# Fitting a minibinder to a surface of rings and charges

How does a small protein cover exposed aromatic rings while satisfying the polar groups beside them? Nonpolar surfaces benefit from being shielded from water, but a buried charge or hydrogen-bonding group needs a new partner. Both kinds of chemistry meet at this site on a carboxymuconolactone decarboxylase-like domain-containing protein from Gammaproteobacteria.

The target sequence: MIEMKLHTIDSAPDGSRKLLQSSIDNFGWIPNQSAYMAESPDLLASYQFAHDRFSQCSLNEAEKAVVWLTTGVINQCPYTIKAHRWIAIHKGVASEIVDKIIHHPEQLPTRLAALQQFTQAVILSQGTIQKDKASHFLAAGFTQQNMLDVILGISQKTMSTLLNSLADTPVETQFMDTVEA

The starting minibinder, 94 residues long: NPPLLRRVDEITAEAEELVDEVAGDPDVAPLVRFVRSVLRQLADLRRAGSDDDAARKSLVLQAHFAAERIENIIEAQGIPLESGPGRFKKFLYI

Modelled complex:
Amino acid sequence: MIEMKLHTIDSAPDGSRKLLQSSIDNFGWIPNQSAYMAESPDLLASYQFAHDRFSQCSLNEAEKAVVWLTTGVINQCPYTIKAHRWIAIHKGVASEIVDKIIHHPEQLPTRLAALQQFTQAVILSQGTIQKDKASHFLAAGFTQQNMLDVILGISQKTMSTLLNSLADTPVETQFMDTVEA
Amino acid sequence: NPPLLRRVDEITAEAEELVDEVAGDPDVAPLVRFVRSVLRQLADLRRAGSDDDAARKSLVLQAHFAAERIENIIEAQGIPLESGPGRFKKFLYI
């Protein structure tokens, strides 16, 4: 484990300060991930832009949860798994579906299972995606736009899962609690 | 933590303004009633949960998600927003 700096507004590089202030203005605190990421204004800005674009892409909330949580599971990032489990449930994704993404992806309904399989295949591809995986994804009813949006979501979460691996980013307490029905 | 609770109150007030913007349209009366029921549930959570920092941060997120949901529903009906689109398209960058 290396010692990374958990930035505040005052300690952060100038280029990160407005981005961190926006988190305070909108939500009342700076997430631990953002606070570590702020050491690189360019990484923080790139991450937030990609997050904005992916959040509003062609995938619905359950589908976005599949991409984010599959990336967290494959990349072994506890921060991503716990935070996005909480977020997905509170955005209305059934907790049964969320828990299947994390623990039993083979039990997902057909469309979400195909998305999970493609997402996992892309992550594990080391840059070379097998064409039969892309064909299977399209045959499940997804579009080429959906396919490229999966790449966007994986790329976004790879920036954060790599950062969290270096920093051992602590999970905020509010994400550690079990969601009530 | 007064800043977190003030943020909840600000989000709720902004969401109520958005509802009021469309409330005069009789074609969306069931939508307006549903949205106001969501805002009442949020107000109930606001009154009940304010004991520690984690609970207050959770409440801010739930308020934001409710407001975002309201905005999405209105946009899905094709109703133009005078206040502009994306008012609640602000994301916690996790």

Every structure and every verdict on binding here comes from calculation, not experiment. A script chooses the mutations and applies them to the best binder so far, the incumbent, against which the new design is judged. At the outset, the binder meets the target through its first helix, its third helix and a C-terminal loop.

## The third helix and the terminal loop

What does Lys57Gln + Ile73Thr do? Both positions are in the binder's third helix, where Lys57 rests against the target's Trp29 and Gln174, and Ile73 has no lasting contact. The result is a large predicted gain, and this design becomes the incumbent. Gln57 keeps the same neighbors and adds a hydrogen bond to Gln174, while the binder's first helix picks up contacts with target Ile24, Phe27 and Gly28. These changes may help, but neither mutation can be credited alone.

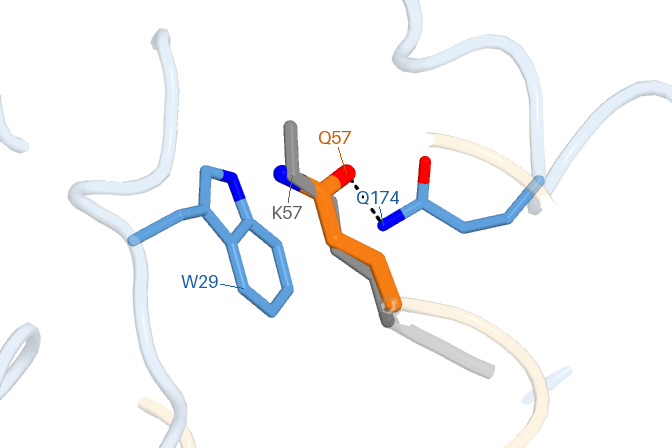
Lys57Gln beside target Trp29 and Gln174, with the old side chain in gray, the new one in orange and target residues in blue. Throughout, dashed lines are the polar contacts of just the one model drawn; the text follows the consensus of the predictions, so the two can differ.

How does the end of the loop respond to Tyr93Ala + Ile94Met? Binder Tyr93 lies against target Gln48, His51 and Asp52, hydrogen-bonding to the last. Binder Ile94 nestles among target Pro31, Tyr79, His84, Ile87 and Phe175, and its backbone bonds to Tyr47, His84 and Lys157. The calculation strongly disfavors the pair. It finds no reliable placement for the binder, so new contacts cannot be read. Losing the ring, exchanging a branched side chain for a flexible one, or both could loosen the loop's hold.

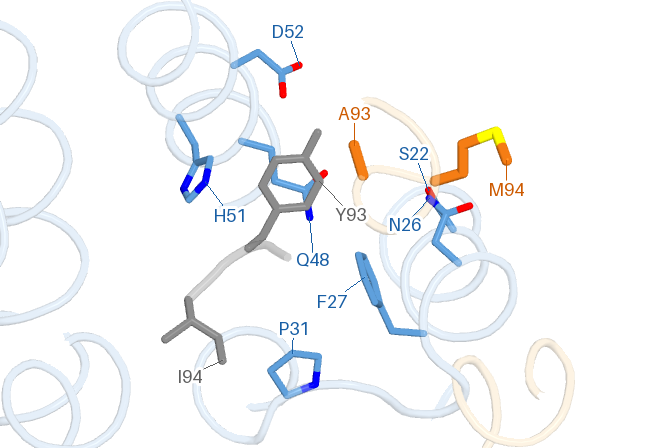
Tyr93Ala + Ile94Met laid onto the earlier pose, with target residues including Pro31, Gln48, His51 and Asp52.

What about Asp25Asn + Phe91Ser? The binder's Asp25 sits in a loop without a regular target partner, while its Phe91 covers target His51, Asp52, Ser55 and Gln56. This design is a better predicted binder, and both mutations carry forward. Ser91 hydrogen-bonds to Asp52, and the backbone of binder Leu92 now bonds to His51. This polar patch plausibly suits something smaller than a phenyl ring, although Asn25 may also contribute.

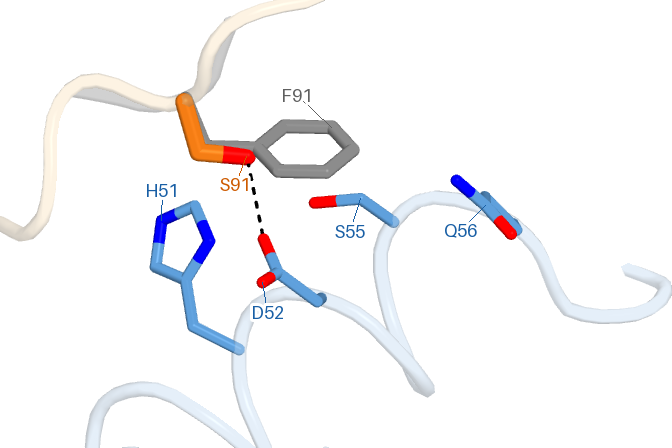
Phe91Ser with target His51, Asp52, Ser55 and Gln56.

How do two new rings fare in Gln57Phe + Leu92Tyr? In the incumbent, Gln57 touches target Trp29, and the side chain of Leu92 meets target Phe27 and Trp29. The predicted effect is negative. Phe57 contacts Trp29 and Gln174, while Tyr92 leaves Trp29, loses the backbone bond to target His51 and reaches target Trp68 and Ile87. The larger residue may unseat the loop, though Phe57 could share the blame.

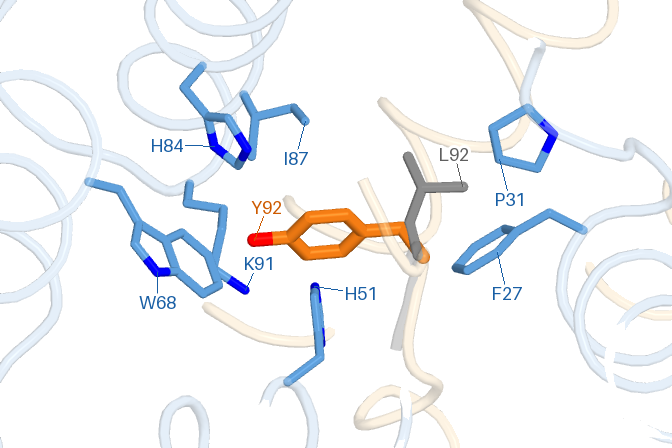
Leu92Tyr among target residues including Phe27, His51, Trp68 and Ile87.

What follows from Gln41Ile + Tyr93Arg? Gln41, in the binder's second helix, has no consistent contact, whereas its Tyr93 lies along target Gln48, His51 and Asp52 and makes a backbone bond with target Ser34. A large predicted loss follows. Arg93 forms a salt bridge with Asp52 and a hydrogen bond with Gln48, but the Ser34 bond disappears, and Ile41 only grazes target Val179. Pairing charges apparently cannot replace the fit of the flat tyrosine ring.

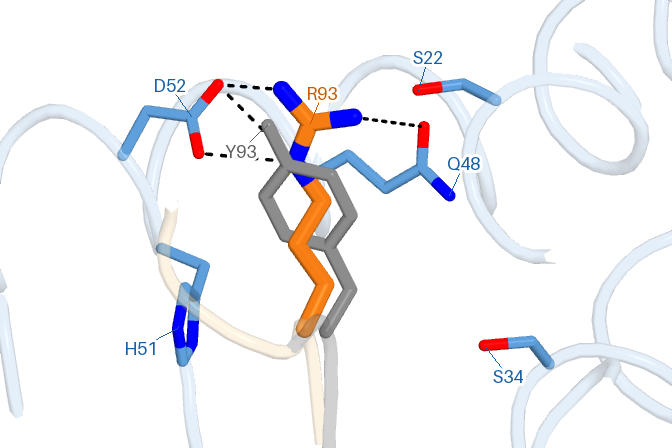
Tyr93Arg with target Ser22, Ser34, Gln48, His51 and Asp52.

## Around the target's Phe27 and Trp29

Does Pro3Ile + Gln57Arg shift the balance? Pro3, in the binder's first helix, touches target Ile24, and binder Gln57 leans on target Trp29. The prediction is essentially unchanged, so the incumbent stays. Ile3 brushes target Ile24 and Gly28, and Arg57 lies against Trp29 and Gln174. Position 57 seems to tolerate a positive charge, which argues against charge removal as the explanation for the earlier gain with Lys57Gln.

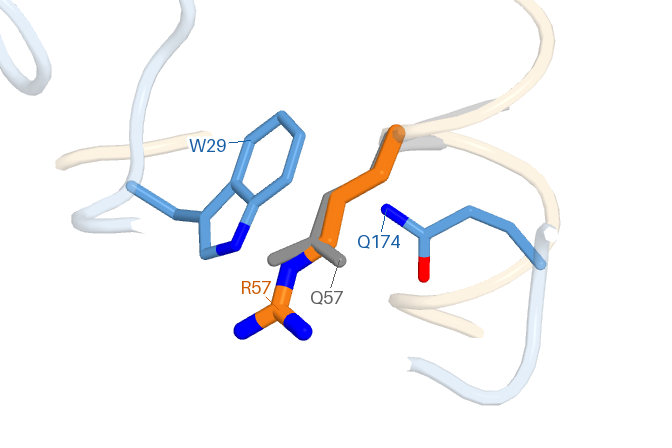
Gln57Arg next to target Trp29 and Gln174.

What happens with Gln62His + His64Ile? On the binder's third helix, Gln62 meets target Trp86 and His90, and His64 meets target Phe27. The combination is computed to be unfavorable. Both replacements keep those partners, but the binder's loop loses its backbone bonds with target His51 and Ser34. The local contacts do not explain the result, and the cost may be transmitted to the loop.

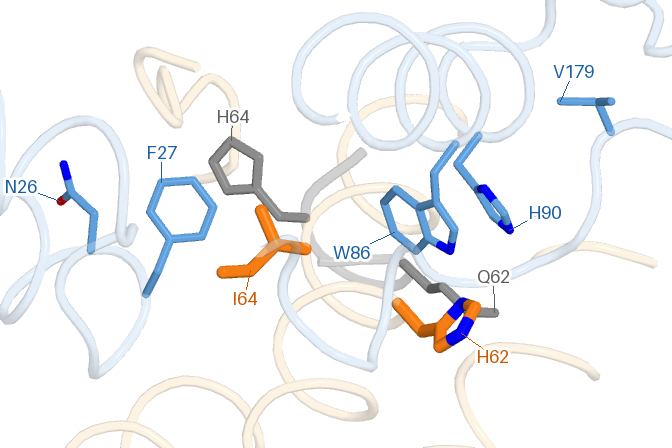
Gln62His + His64Ile with target residues including Phe27, Trp86 and His90.

How does Arg7Tyr + Ile94Ser, which alters both ends of the binder, turn out? Arg7 runs along target Asn26, Phe27 and Gly28 and bonds to the Asn26 backbone, while Ile94 occupies the pocket around target Pro31 and Tyr79. This is a far poorer predicted binder, with no dependable bound arrangement. Serine would probably leave that largely nonpolar pocket underfilled, but the loss of arginine may matter too.

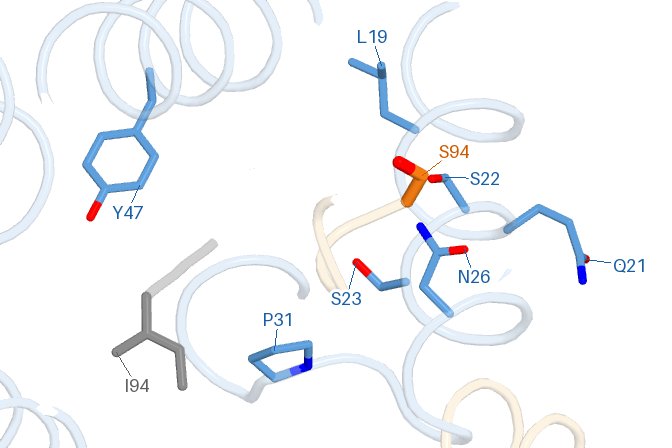
Ile94Ser superimposed on the earlier pose, with target residues including Ser22, Asn26, Pro31 and Tyr47.

What is the effect of removing two charges with Glu68Gln + Lys90Phe? Binder Glu68, in the third helix, only skims target Lys91, and binder Lys90, in the loop, touches target Asn26. The calculation has no real preference, and the incumbent remains. Gln68 stays marginal, while Phe90 reaches target Phe27 as well as Asn26. An added aromatic contact does not guarantee a predicted gain.

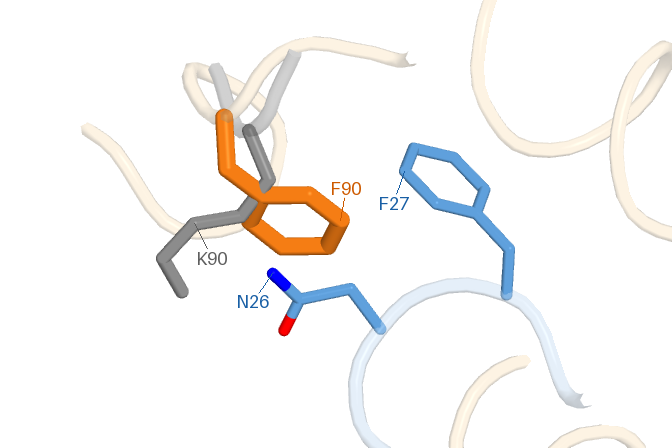
Lys90Phe beside target Asn26 and Phe27.

What comes of enlarging two leucines with Leu4Tyr + Leu61Trp? The binder's Leu4 rests on target Gly28, and its Leu61 sits amid the rings of target Phe27, Trp29, Trp86 and Phe175. The design is disfavored by the calculation. Tyr4 stays on Gly28 and Trp61 adds target Gln174 to its neighbors, but binder Leu92 loses its backbone bond to target His51. Tryptophan may be too bulky to fit without shifting the binder, though its effect is not isolated.

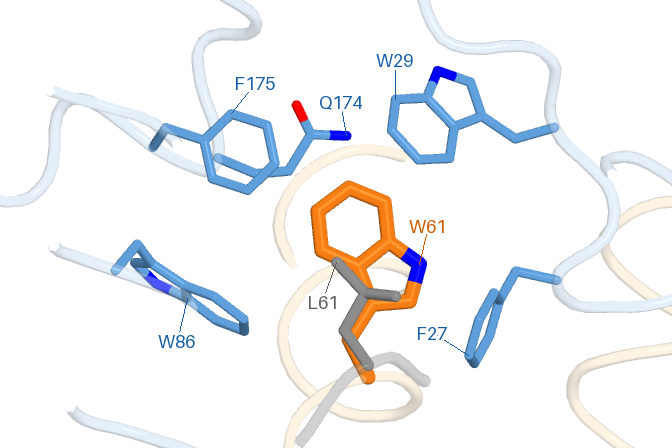
Leu61Trp among target Phe27, Trp29, Trp86, Gln174 and Phe175.

And Leu4Phe + Gln41Arg? Binder Leu4 again starts against target Gly28, and binder Gln41 has no settled partner. Predicted binding stays about level, and neither mutation is kept. Phe4 still touches Gly28, and Arg41 does not engage the target. A ring seems acceptable at position 4, which points toward Trp61 as the likelier problem in the previous design.

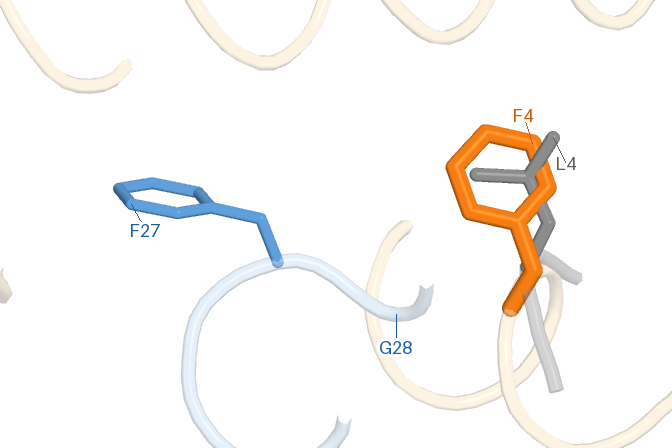
Leu4Phe near target Phe27 and Gly28.

## Beside the target's aspartates

Where does Ile74Val + Ser91Pro lead? Ile74, in the binder's third helix, makes no persistent contact, while binder Ser91 hydrogen-bonds to target Asp52. The predicted effect is neutral, leaving the incumbent in place. Pro91 gives up that bond and only lightly touches target Phe27, His51 and Asp52, while binder Leu92 gains target Ile87. The serine's bond therefore looks dispensable, and the earlier gain may owe more to removing phenylalanine.

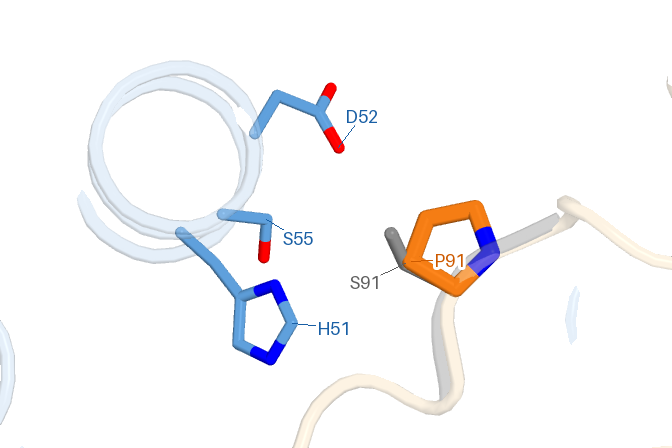
Ser91Pro with target His51, Asp52 and Ser55.

What does the calculation make of Arg7Glu + Leu59Phe? Binder Arg7 donates a hydrogen bond to the backbone of target Asn26, and Leu59, in the binder's third helix, has no stable contact. The pair brings a predicted loss. Glu7 lies against target Ile24 and Asp25, placing negative charges close together, while Phe59 finds no partner. Repulsion and the missing hydrogen bond are the likely costs.

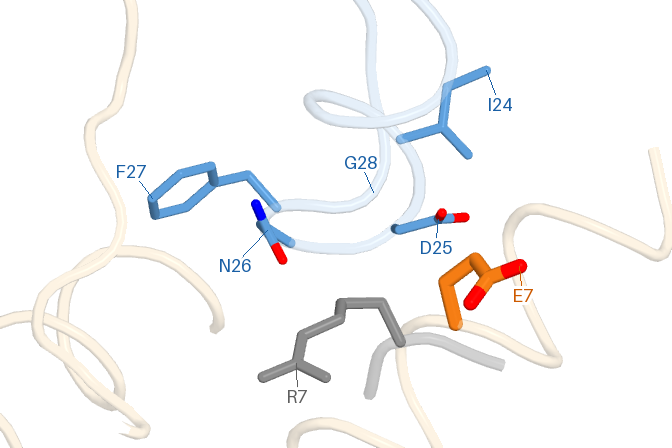
Arg7Glu alongside target Ile24, Asp25, Asn26, Phe27 and Gly28.

## The nonpolar center and its rim

How does Ala54Leu + Leu92Lys compare? Ala54, in the binder's third helix, touches target Thr173. Binder Leu92 contacts target Phe27 and Trp29, and its backbone bonds to target His51. The predicted effect is strongly negative. Leu54 retains Thr173, but Lys92 keeps only Phe27. Together with the tyrosine design, this suggests that position 92 suits a compact hydrocarbon, since both replacements lose Trp29 and the backbone bond.

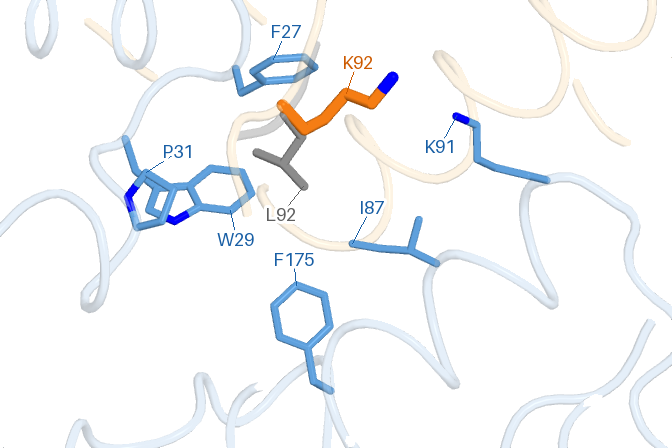
Leu92Lys among target residues including Phe27, Trp29, Pro31 and Ile87.

What results from Arg6Ala + Ile94Glu? Arg6, in the binder's first helix, has no regular contact, whereas binder Ile94 is enclosed by target Pro31, Tyr79, His84, Ile87 and Phe175. The design is computed to be highly unfavorable, and its position on the target is too uncertain to interpret. The expense of burying a charged side chain in that pocket is a reasonable explanation.

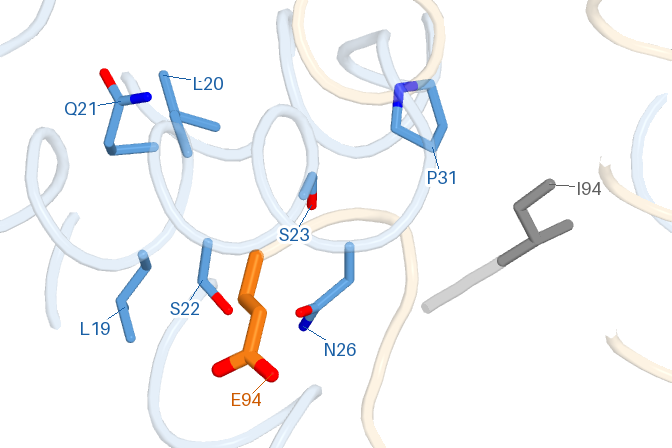
Ile94Glu laid onto the earlier pose, with target residues including Leu19, Ser22, Asn26 and Pro31.

How does the third helix take Phe65Glu + Arg69Leu? Binder Phe65 spans target Trp86, Ile87, His90 and Lys91, and binder Arg69 touches target Lys91 and Gly92. The outcome is a poorer predicted binder. Glu65 makes a salt bridge with Lys91 but lets go of Trp86 and Ile87, and Leu69 keeps only Lys91. The new charge pair probably fails to repay the lost nonpolar contact.

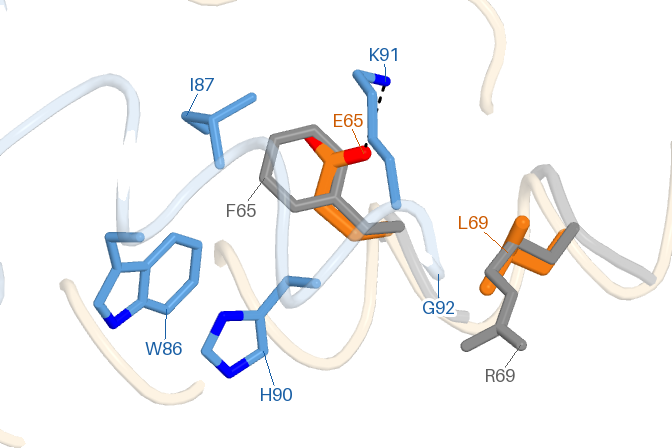
Phe65Glu + Arg69Leu with target Trp86, Ile87, His90, Lys91 and Gly92.

What of Arg69His + Ile94Gln? Binder Arg69 starts beside target Lys91 and Gly92, and binder Ile94 in the pocket lined by target Tyr79 and Phe175. The calculation returns a large predicted loss and cannot settle on a trustworthy complex. Glutamine is uncharged, so charge alone would not explain the pattern at position 94. Methionine, serine, glutamate and glutamine each arrive with another mutation, but their shared outcome suggests that both the shape and the nonpolar character of isoleucine matter.

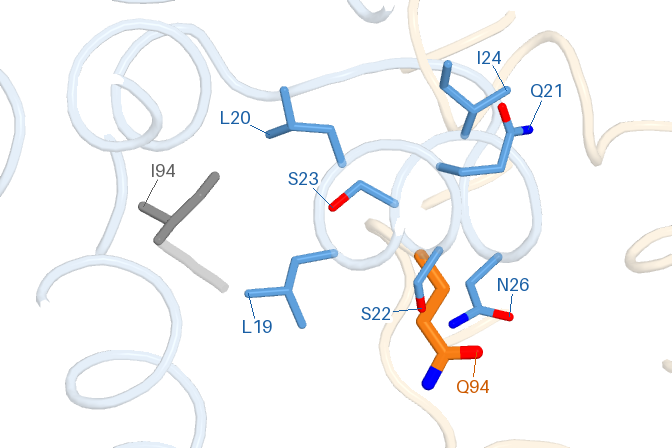
Ile94Gln superimposed on the earlier pose, with target residues including Leu19, Ser22, Ile24 and Asn26.

## The whole interface

The best design overall carries Asp25Asn + Lys57Gln + Ile73Thr + Phe91Ser. It is a far better predicted binder than the starting design, and its interface is modelled with confidence.

Its sequence: NPPLLRRVDEITAEAEELVDEVAGNPDVAPLVRFVRSVLRQLADLRRAGSDDDAARQSLVLQAHFAAERIENTIEAQGIPLESGPGRFKKSLYI

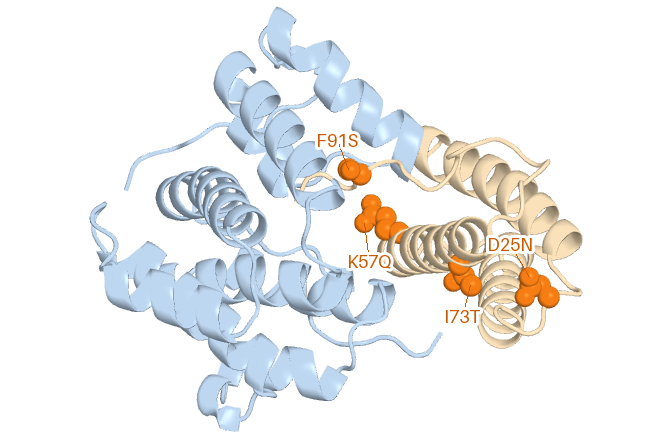
The final complex, with the target in pale blue, the binder in pale orange and side chains that differ from the start as orange spheres.

Because every design changes two positions, preferences for single residues remain inferences. Most clearly, the predictions favor a binder ending in Leu92, Tyr93 and Ile94: a compact aliphatic residue against target Phe27 and Trp29, a hydrogen-bonding ring beside His51 and Asp52, and a branched hydrocarbon in the pocket at Tyr79 and Phe175. Just before these, binder position 91 appears to prefer a small residue, with serine and proline doing about equally well.

On the binder's helices, the predictions favor Leu61 within the target's aromatic cluster, Phe65 across target Trp86 and Ile87, and Arg7 as a donor to the target backbone, along with keeping Gln62 and His64. There is more latitude at binder position 57, which accepts glutamine or arginine, and at positions 4 and 90, which accept phenylalanine. They disfavor polar or charged replacements for the nonpolar anchors, larger rings at binder positions 61 and 92, and an acid near target Asp25. Trading an interface ring for a salt bridge accompanies a predicted loss at both binder positions where it is tried, 65 and 93.